The starting design is a nanobody directed against acetolactate synthase from Rhodobacterales, possibly a single domain of that enzyme. All structures here are computed, and each effect comes from comparing predicted interfaces, with nothing measured.

Target sequence: MHLSDVLLDNNPGELWVRFRFIAPKIGSDIGRIGYDVASVDMEHLCQTLAVTYVAKYELDAARVVISLSDRPIEFGRTSPDATQFFEAYRLEQSRCIWEGL

Starting nanobody: QVQLQESGGGLVQAGGSLRLSCAASGRTDSISFIGWFRQAPGKEREFVATIILKLNDMYYTDSVKGRFTISRDNAKNTVYLQMNSLKPDDTAVYYCAAIKRRSIVFNRAEDYNYWGQGTQVTVSS

The two are predicted to dock like this:
């Protein structure tokens, strides 16, 4: 799993920071990582990598979006066999508060 | 528990535009995705576009990117599909569909929990 992009998105008067990861195992036929396991990973990524990134670059981020894709995909696109998972968190006092989708 | 009602279909000449609406009612607070699929005669239902409601993220199939725009109106629980530069190949029954789960493969019909009745779009040359 590796970070592919970070997107800054000014959405109705607040900043959302989107961390996009490539996680090949979420699309595998054998040994596939399902959403329940991936959600734990996404929360961990928010709490470790995303919080650190926001602090380092002094971003006034209201929301963090973590996305996983089994393969490289352009933002706003999908392909027939792609698997993508998303989670959203509100940042409060350097803590990722799960919002759900 | 969720009802979806499409409207806005019709007959239009190639190059023309139509705007489809999908009104959602019932227990809509748990809906994560609302999107559009279409089915031409003799073909499988195919993904067109979807929106992740909480994030306002829009995803499109390649054949409609740049011509179709999905959007929403939070006040009315309504999702729209603005279809511009229509081609005869866009002729199909268009279905609104919704997912109540947080994350899944959103470009496959089998992962959508709720479906509208469909609205016919016919593009003549």
């Amino acid at each position: 799993m590796h970070l592919s992009d970070v997107l800054l998105d000014n959405n109705p008067g607040e900043l959302w920071v989107r961390f996009r990861f490539i996680a090949p195992k979420i699309g595998s036929d054998i040994g596939r990582i399902g959403y329940d396991v991936a959600s734990v990973d996404m929360e961990h990524l928010c709490q470790t990598l995303a919080v650190t990134y926001v602090a380092k670059y002094e971003l006034d981020a209201a929301r963090v979006v973590i996305s996983l894709s089994d393969r490289p995909i352009e933002f706003g696109r999908t392909s027939p066999d792609a698997t993508q998972f998303f989670e959203a968190y509100r940042l409060e006092q350097s803590r990722c508060i799960w919002e759900g989708l | 528990q969720v009802q979806l009602q499409e409207s806005g279909g019709g007959l239009v000449q190639a190059g023309g535009s139509l705007r489809l609406s999908c009104a959602a009612s019932g227990r809509t607070d748990s809906i994560s995705f609302i999107g559009w699929f279409r089915q031409a005669p003799g073909k499988e239902r195919e993904f067109v576009a979807t929106i992740i409601l909480k994030l306002n993220d829009m995803y499109y199939t390649d054949s409609v990117k740049g011509r179709f725009t999905i959007s929403r109106d939070n006040a009315k629980n309504t999702v729209y599909l603005q279809m511009n530069s229509l081609k005869p190949d866009d002729t199909a029954v268009y279905y609104c569909a919704a997912i109540k789960r947080r994350s899944i493969v959103f470009n496959r019909a089998e992962d959508y929990n709720y479906w509208g009745q469909g609205t016919q779009v016919t593009v003549s040359s």

Residues are numbered sequentially along each chain, without an antibody numbering scheme. The nanobody's CDR2 lies across the target's strand residues R18, V65 and F86 and reaches its tail, E99 to L101, which CDR1 also touches. CDR3 stretches from the target's helical Y35 to its loop around T78, where framework residues join in. This design is the first reference, and any candidate that improves on the reference replaces it.

## Candidate 1: L55F/Y59F

In CDR2, L55 rests against target V65 and L101, and Y59 against target G76, R77 and F86. Changing both to phenylalanine is predicted to be strongly deleterious. No reliable pose emerges. Crowding at position 55 or loss of the tyrosine hydroxyl could be responsible.

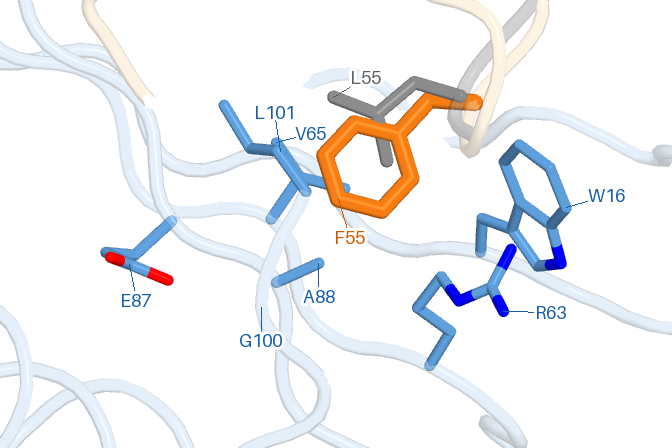
L55F laid onto the reference pose near target W16, V65 and L101, with the old side chain gray, the new one orange and target residues blue. Here and below, any dashes link polar atoms that lie close in one sampled model; some don't hold up in repeat predictions, and the text doesn't count them.

## Candidate 2: R102H/N107L

In CDR3, R102 forms a salt bridge with target E87 and touches Y35 and W98, while the binder's N107 hydrogen-bonds to target T78 and the S79 backbone. The double mutant is predicted to bind more weakly. Its placement is uncertain, but a mostly uncharged histidine and a nonpolar leucine probably cannot maintain these polar links.

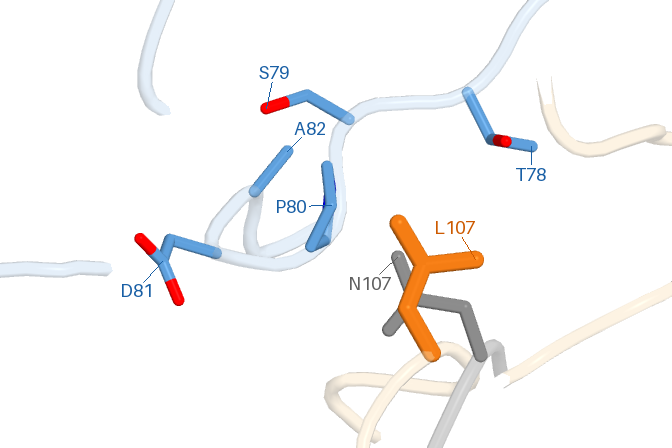
N107L beside target T78, S79 and A82.

## Candidate 3: S103R

Arginine replaces a small CDR3 serine that lies against target Y35. The mutation is predicted to be deleterious. The complex is too uncertain to assign contacts, though a long, charged side chain may not fit here.

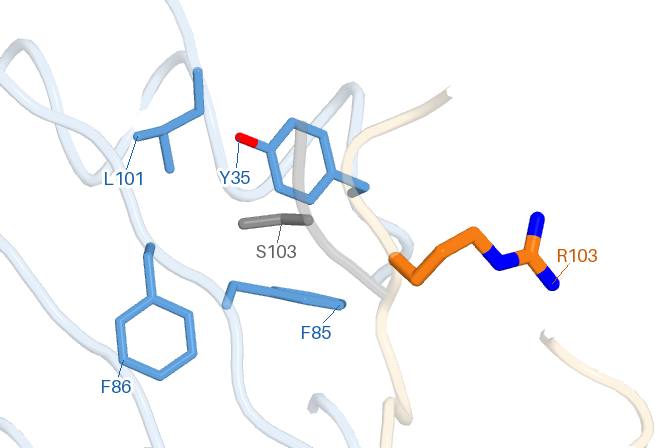
S103R near target Y35, F85 and L101.

## Candidate 4: S32I/N107Q

S32 in CDR1 touches target L101, and the binder's N107 bonds to target T78 and S79. Weaker binding is predicted when both are enlarged, and no dependable pose results. Glutamine keeps the amide but may carry it too far, or isoleucine may crowd the target's tail.

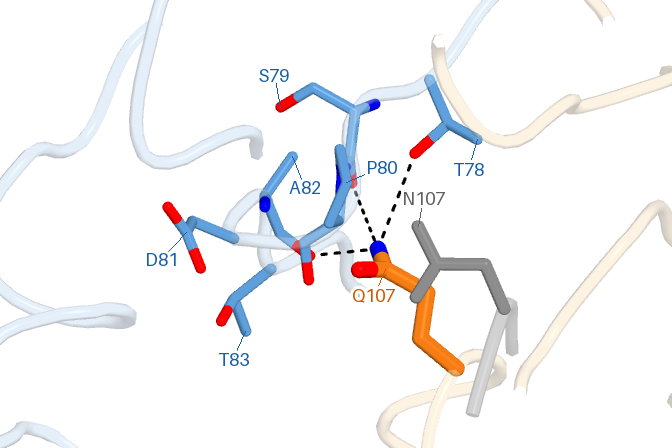
N107Q alongside the target loop from T78 to T83.

## Candidate 5: R102G

This mutation removes the CDR3 side chain that reaches target Y35, E87 and W98. It is predicted to be deleterious, leaving the binding geometry unsettled. The lost salt bridge and aromatic packing are likely causes, and glycine may also loosen the loop.

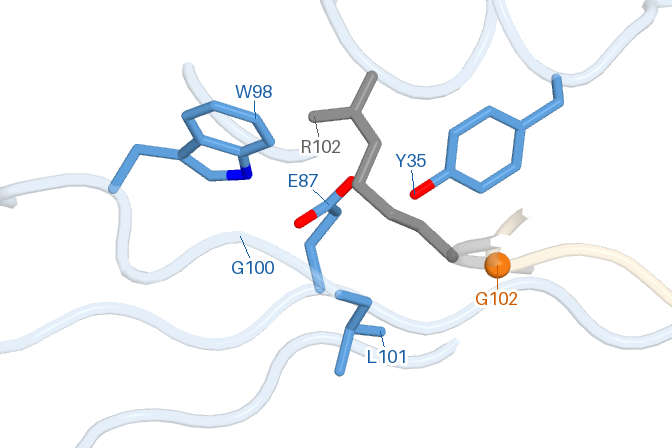
R102G with target Y35, E87 and W98.

## Candidate 6: S32Y

The CDR1 serine next to target L101 becomes a tyrosine. This candidate is predicted to bind much more weakly and cannot be placed with confidence. Space beside the target's tail seems limited, which would also fit the result with S32I/N107Q.

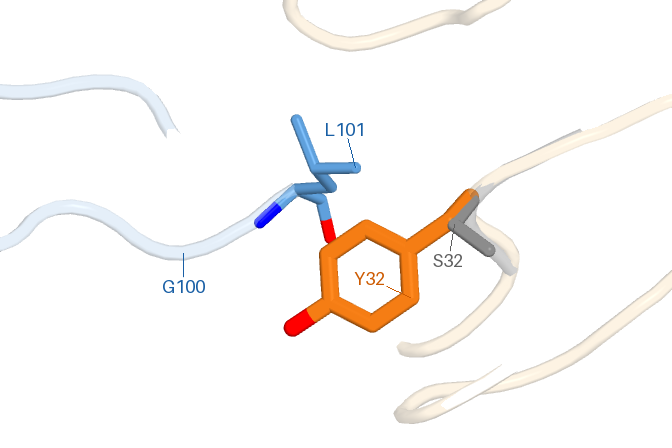
S32Y laid onto the reference pose beside target G100 and L101.

## Candidate 7: N107T

Here the binder's N107, partner of target T78 and S79, changes alone. Threonine is predicted to be deleterious, and its contacts cannot be assigned. Although polar, it is shorter and branched, so it probably cannot reproduce the amide's hydrogen bonds.

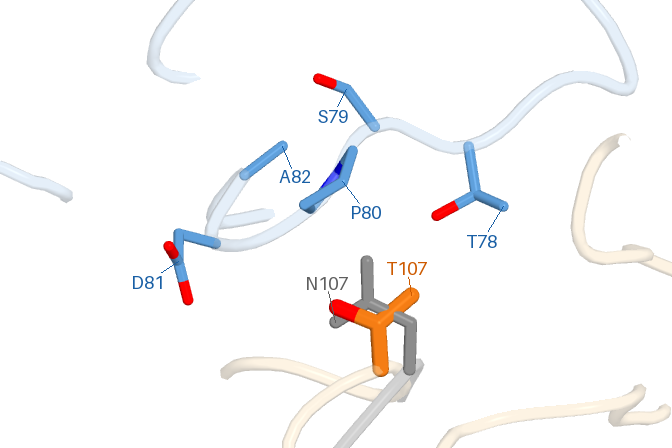
N107T next to target T78, S79 and P80.

## Candidate 8: S103Y

An aromatic ring replaces the CDR3 serine that touches target Y35. The prediction is weaker binding, without a trustworthy pose. Since arginine and tyrosine differ chemically yet both fare poorly, size is the likely problem.

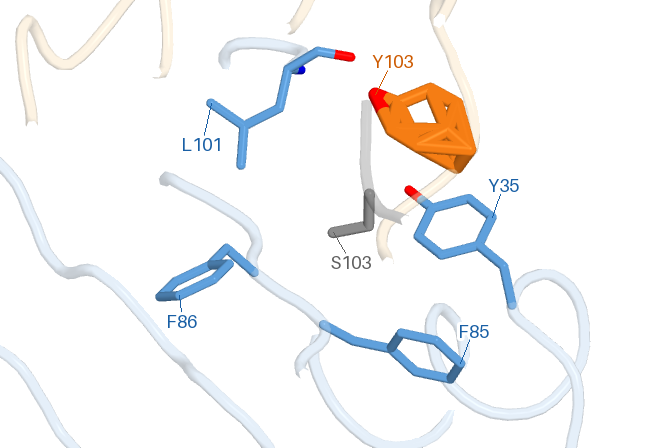
S103Y near target Y35, F85 and F86.

## Candidate 9: I104G

I104 in CDR3 only grazes target Q84 and F85. Removing its side chain is predicted to be beneficial, and I104G enters the reference. The glycine makes glancing contact with the same residues and with target Y35, F86 and L101. Less bulk or greater backbone freedom may let the loop settle against the target.

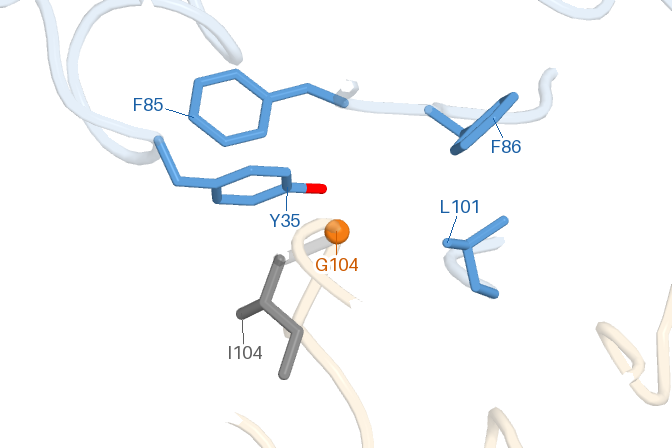
I104G with target Y35, F85, F86 and L101.

## Candidate 10: Y59L/N107S

The binder's Y59 covers target G76, R77 and F86, and its N107 now bonds to the backbone of target A82 as well as to T78 and S79. Shrinking both is predicted to be strongly deleterious. No clear pose remains, plausibly because both mutations weaken the hold on the same target loop.

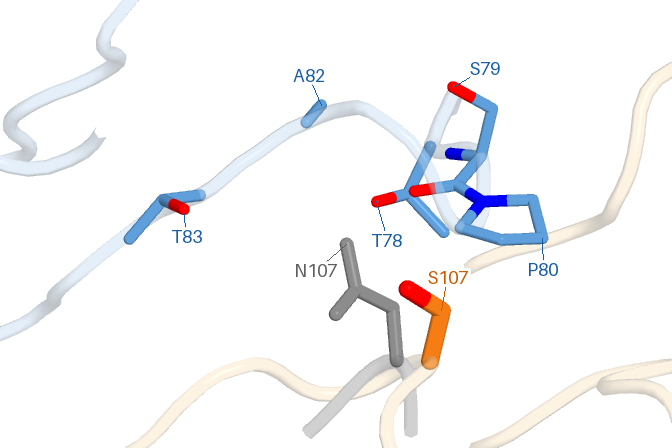
N107S laid onto the reference pose near target T78, S79 and A82.

## Candidate 11: I52L/D57Q

In CDR2, I52 sits against target F86, and D57 pairs with target R18. This candidate is predicted to bind far more weakly, with its position unresolved. Neutral glutamine cannot form the salt bridge, which is a likely cost, although leucine's different branching may contribute.

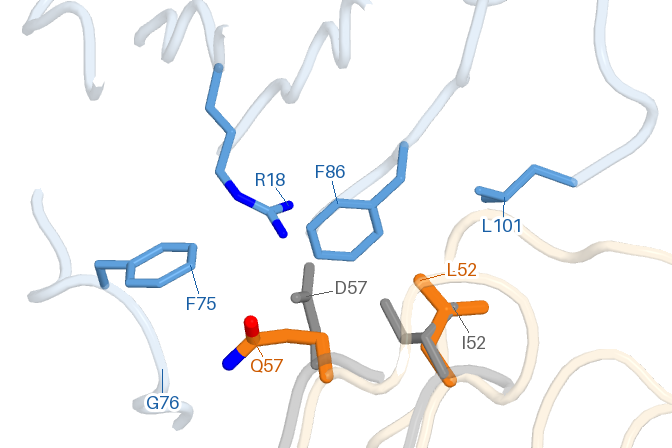
I52L/D57Q with target R18, F86 and L101.

## Candidate 12: D57T/F106N

These mutations replace the binder's partner for target R18 and the CDR3 ring lying against target T78, Q84 and F86. Together they are predicted to be highly deleterious. The new contacts are uncertain, and the cause could be the lost charge, a polar amide facing target F86, or both.

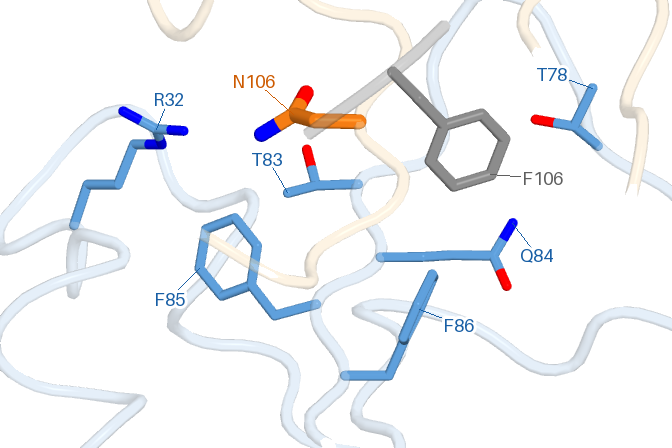
F106N among target T78, Q84 and F86.

## Candidate 13: V105S/F106L

In the reference, V105 of CDR3 leans on target F85, and its neighbour F106 on target T78, Q84 and F86. The pair is predicted to be beneficial and joins I104G in the reference.

S105 hydrogen-bonds to the backbone of target Q84, while L106 keeps contact with target T78 and F86. The binder's F33 shifts from target L101 to F86, and its R101 meets target L101. Binder S32 and K54 lose their packing against the tail. A new hydrogen bond with hydrophobic contact preserved may explain the gain, but neither mutation can be credited alone.

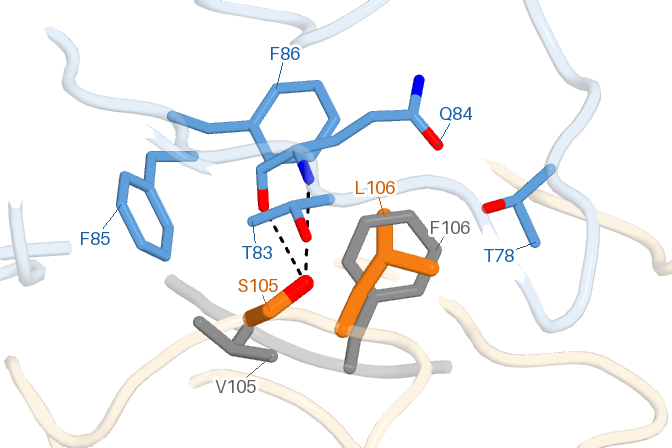
V105S/F106L against target T78, Q84, F85 and F86.

## Candidate 14: F33Y

A hydroxyl is added to the CDR1 ring that touches target F86. The effect is predicted to be neutral, so the reference keeps F33. Tyrosine makes the same contact, suggesting that the hydroxyl adds little. A backbone hydrogen bond between binder Y60 and target G76 disappears without evident net cost.

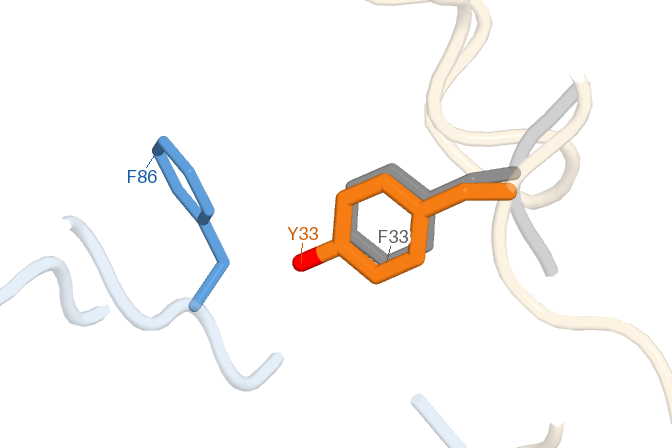
F33Y beside target F86.

## Candidate 15: Y59F/G104Y

The binder's Y59 lies on target G76, R77 and F86, while its G104 just brushes target Y35 and F85. Much weaker binding is predicted for this pair.

F59 keeps the ring's contacts and Y104 presses against target Y35. However, the bond from binder Y60 to target G76 is lost, as is the packing of binder F33 and R101. Bulk at position 104 may displace CDR3, consistent with I104G, but the missing hydroxyl at position 59 could also matter.

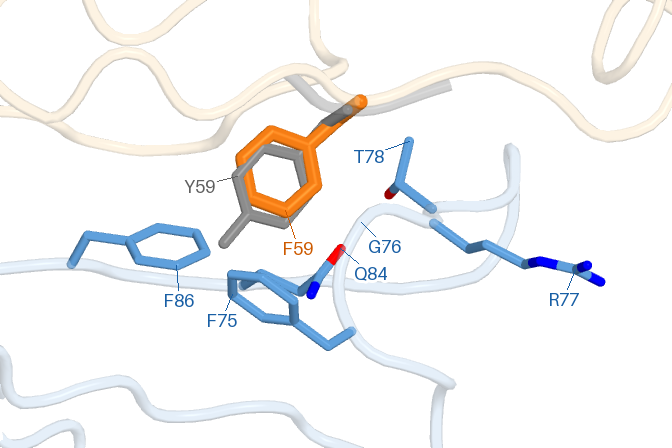
Y59F with target G76, R77 and F86.

## Candidate 16: I31L/I99M

Neither I31 in CDR1 nor I99 in CDR3 touches the target consistently. The candidate is predicted to bind more tightly and becomes the reference.

The new side chains also lack steady contacts, so direct interactions do not explain the gain. Elsewhere, binder S32 and I52 regain target L101 and binder L106 reaches target Q84, while binder F33 leaves target F86. The mutations may act by adjusting how the loops sit.

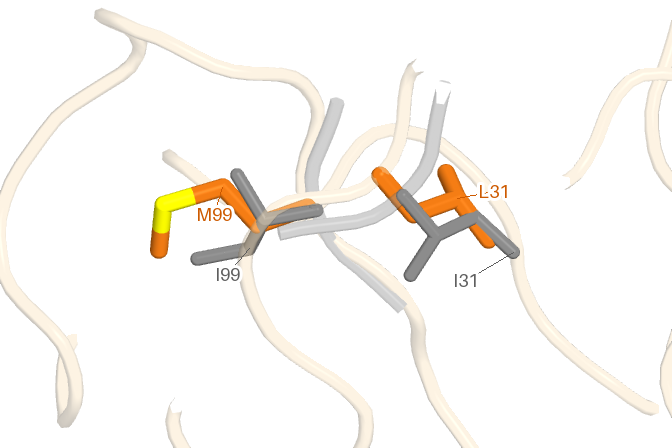
I31L/I99M, with no target residue near enough to be drawn.

## What the predictions favor

The best design carries I31L/I99M/I104G/V105S/F106L. It has a confidently modelled interface and is predicted to bind much more tightly than the starting nanobody.

Final sequence: QVQLQESGGGLVQAGGSLRLSCAASGRTDSLSFIGWFRQAPGKEREFVATIILKLNDMYYTDSVKGRFTISRDNAKNTVYLQMNSLKPDDTAVYYCAAMKRRSGSLNRAEDYNYWGQGTQVTVSS

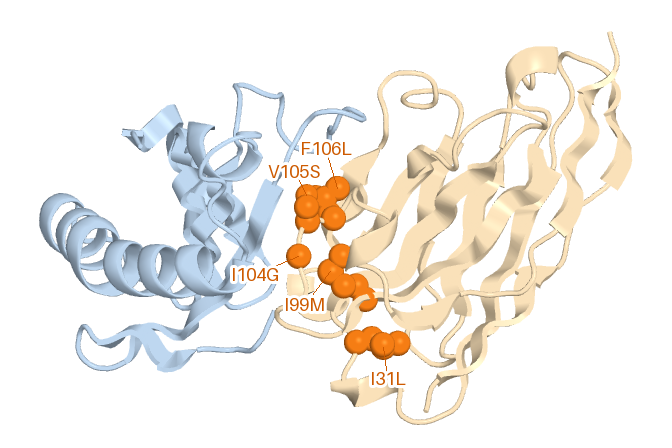
The whole final complex, with the target pale blue, the binder pale orange and the side chains that differ from the start as orange spheres.

The predictions favor hydrophobic cover over target F86 and L101, supplied by the binder's I52, L55, Y59 and L106. Position 106 need not be aromatic, at least alongside S105. Around this core, binder D57, D62 and R102 form salt bridges with target R18, R77 and E87, respectively, although only R102 is tested alone. Short polar side chains suit the target's exposed backbone: binder S105 bonds to target Q84, and binder N107 to target S79 and A82.

The predictions also favor small residues at binder positions 32, 103 and 104, and the L31 and M99 pair away from direct contact. They argue against adding bulk beside target Y35 or L101, removing the binder's arginine at 102, or replacing its asparagine at 107. On the less direct evidence of paired mutations, they also disfavor altering I52, L55, D57 or Y59 in CDR2, or making binder position 106 polar.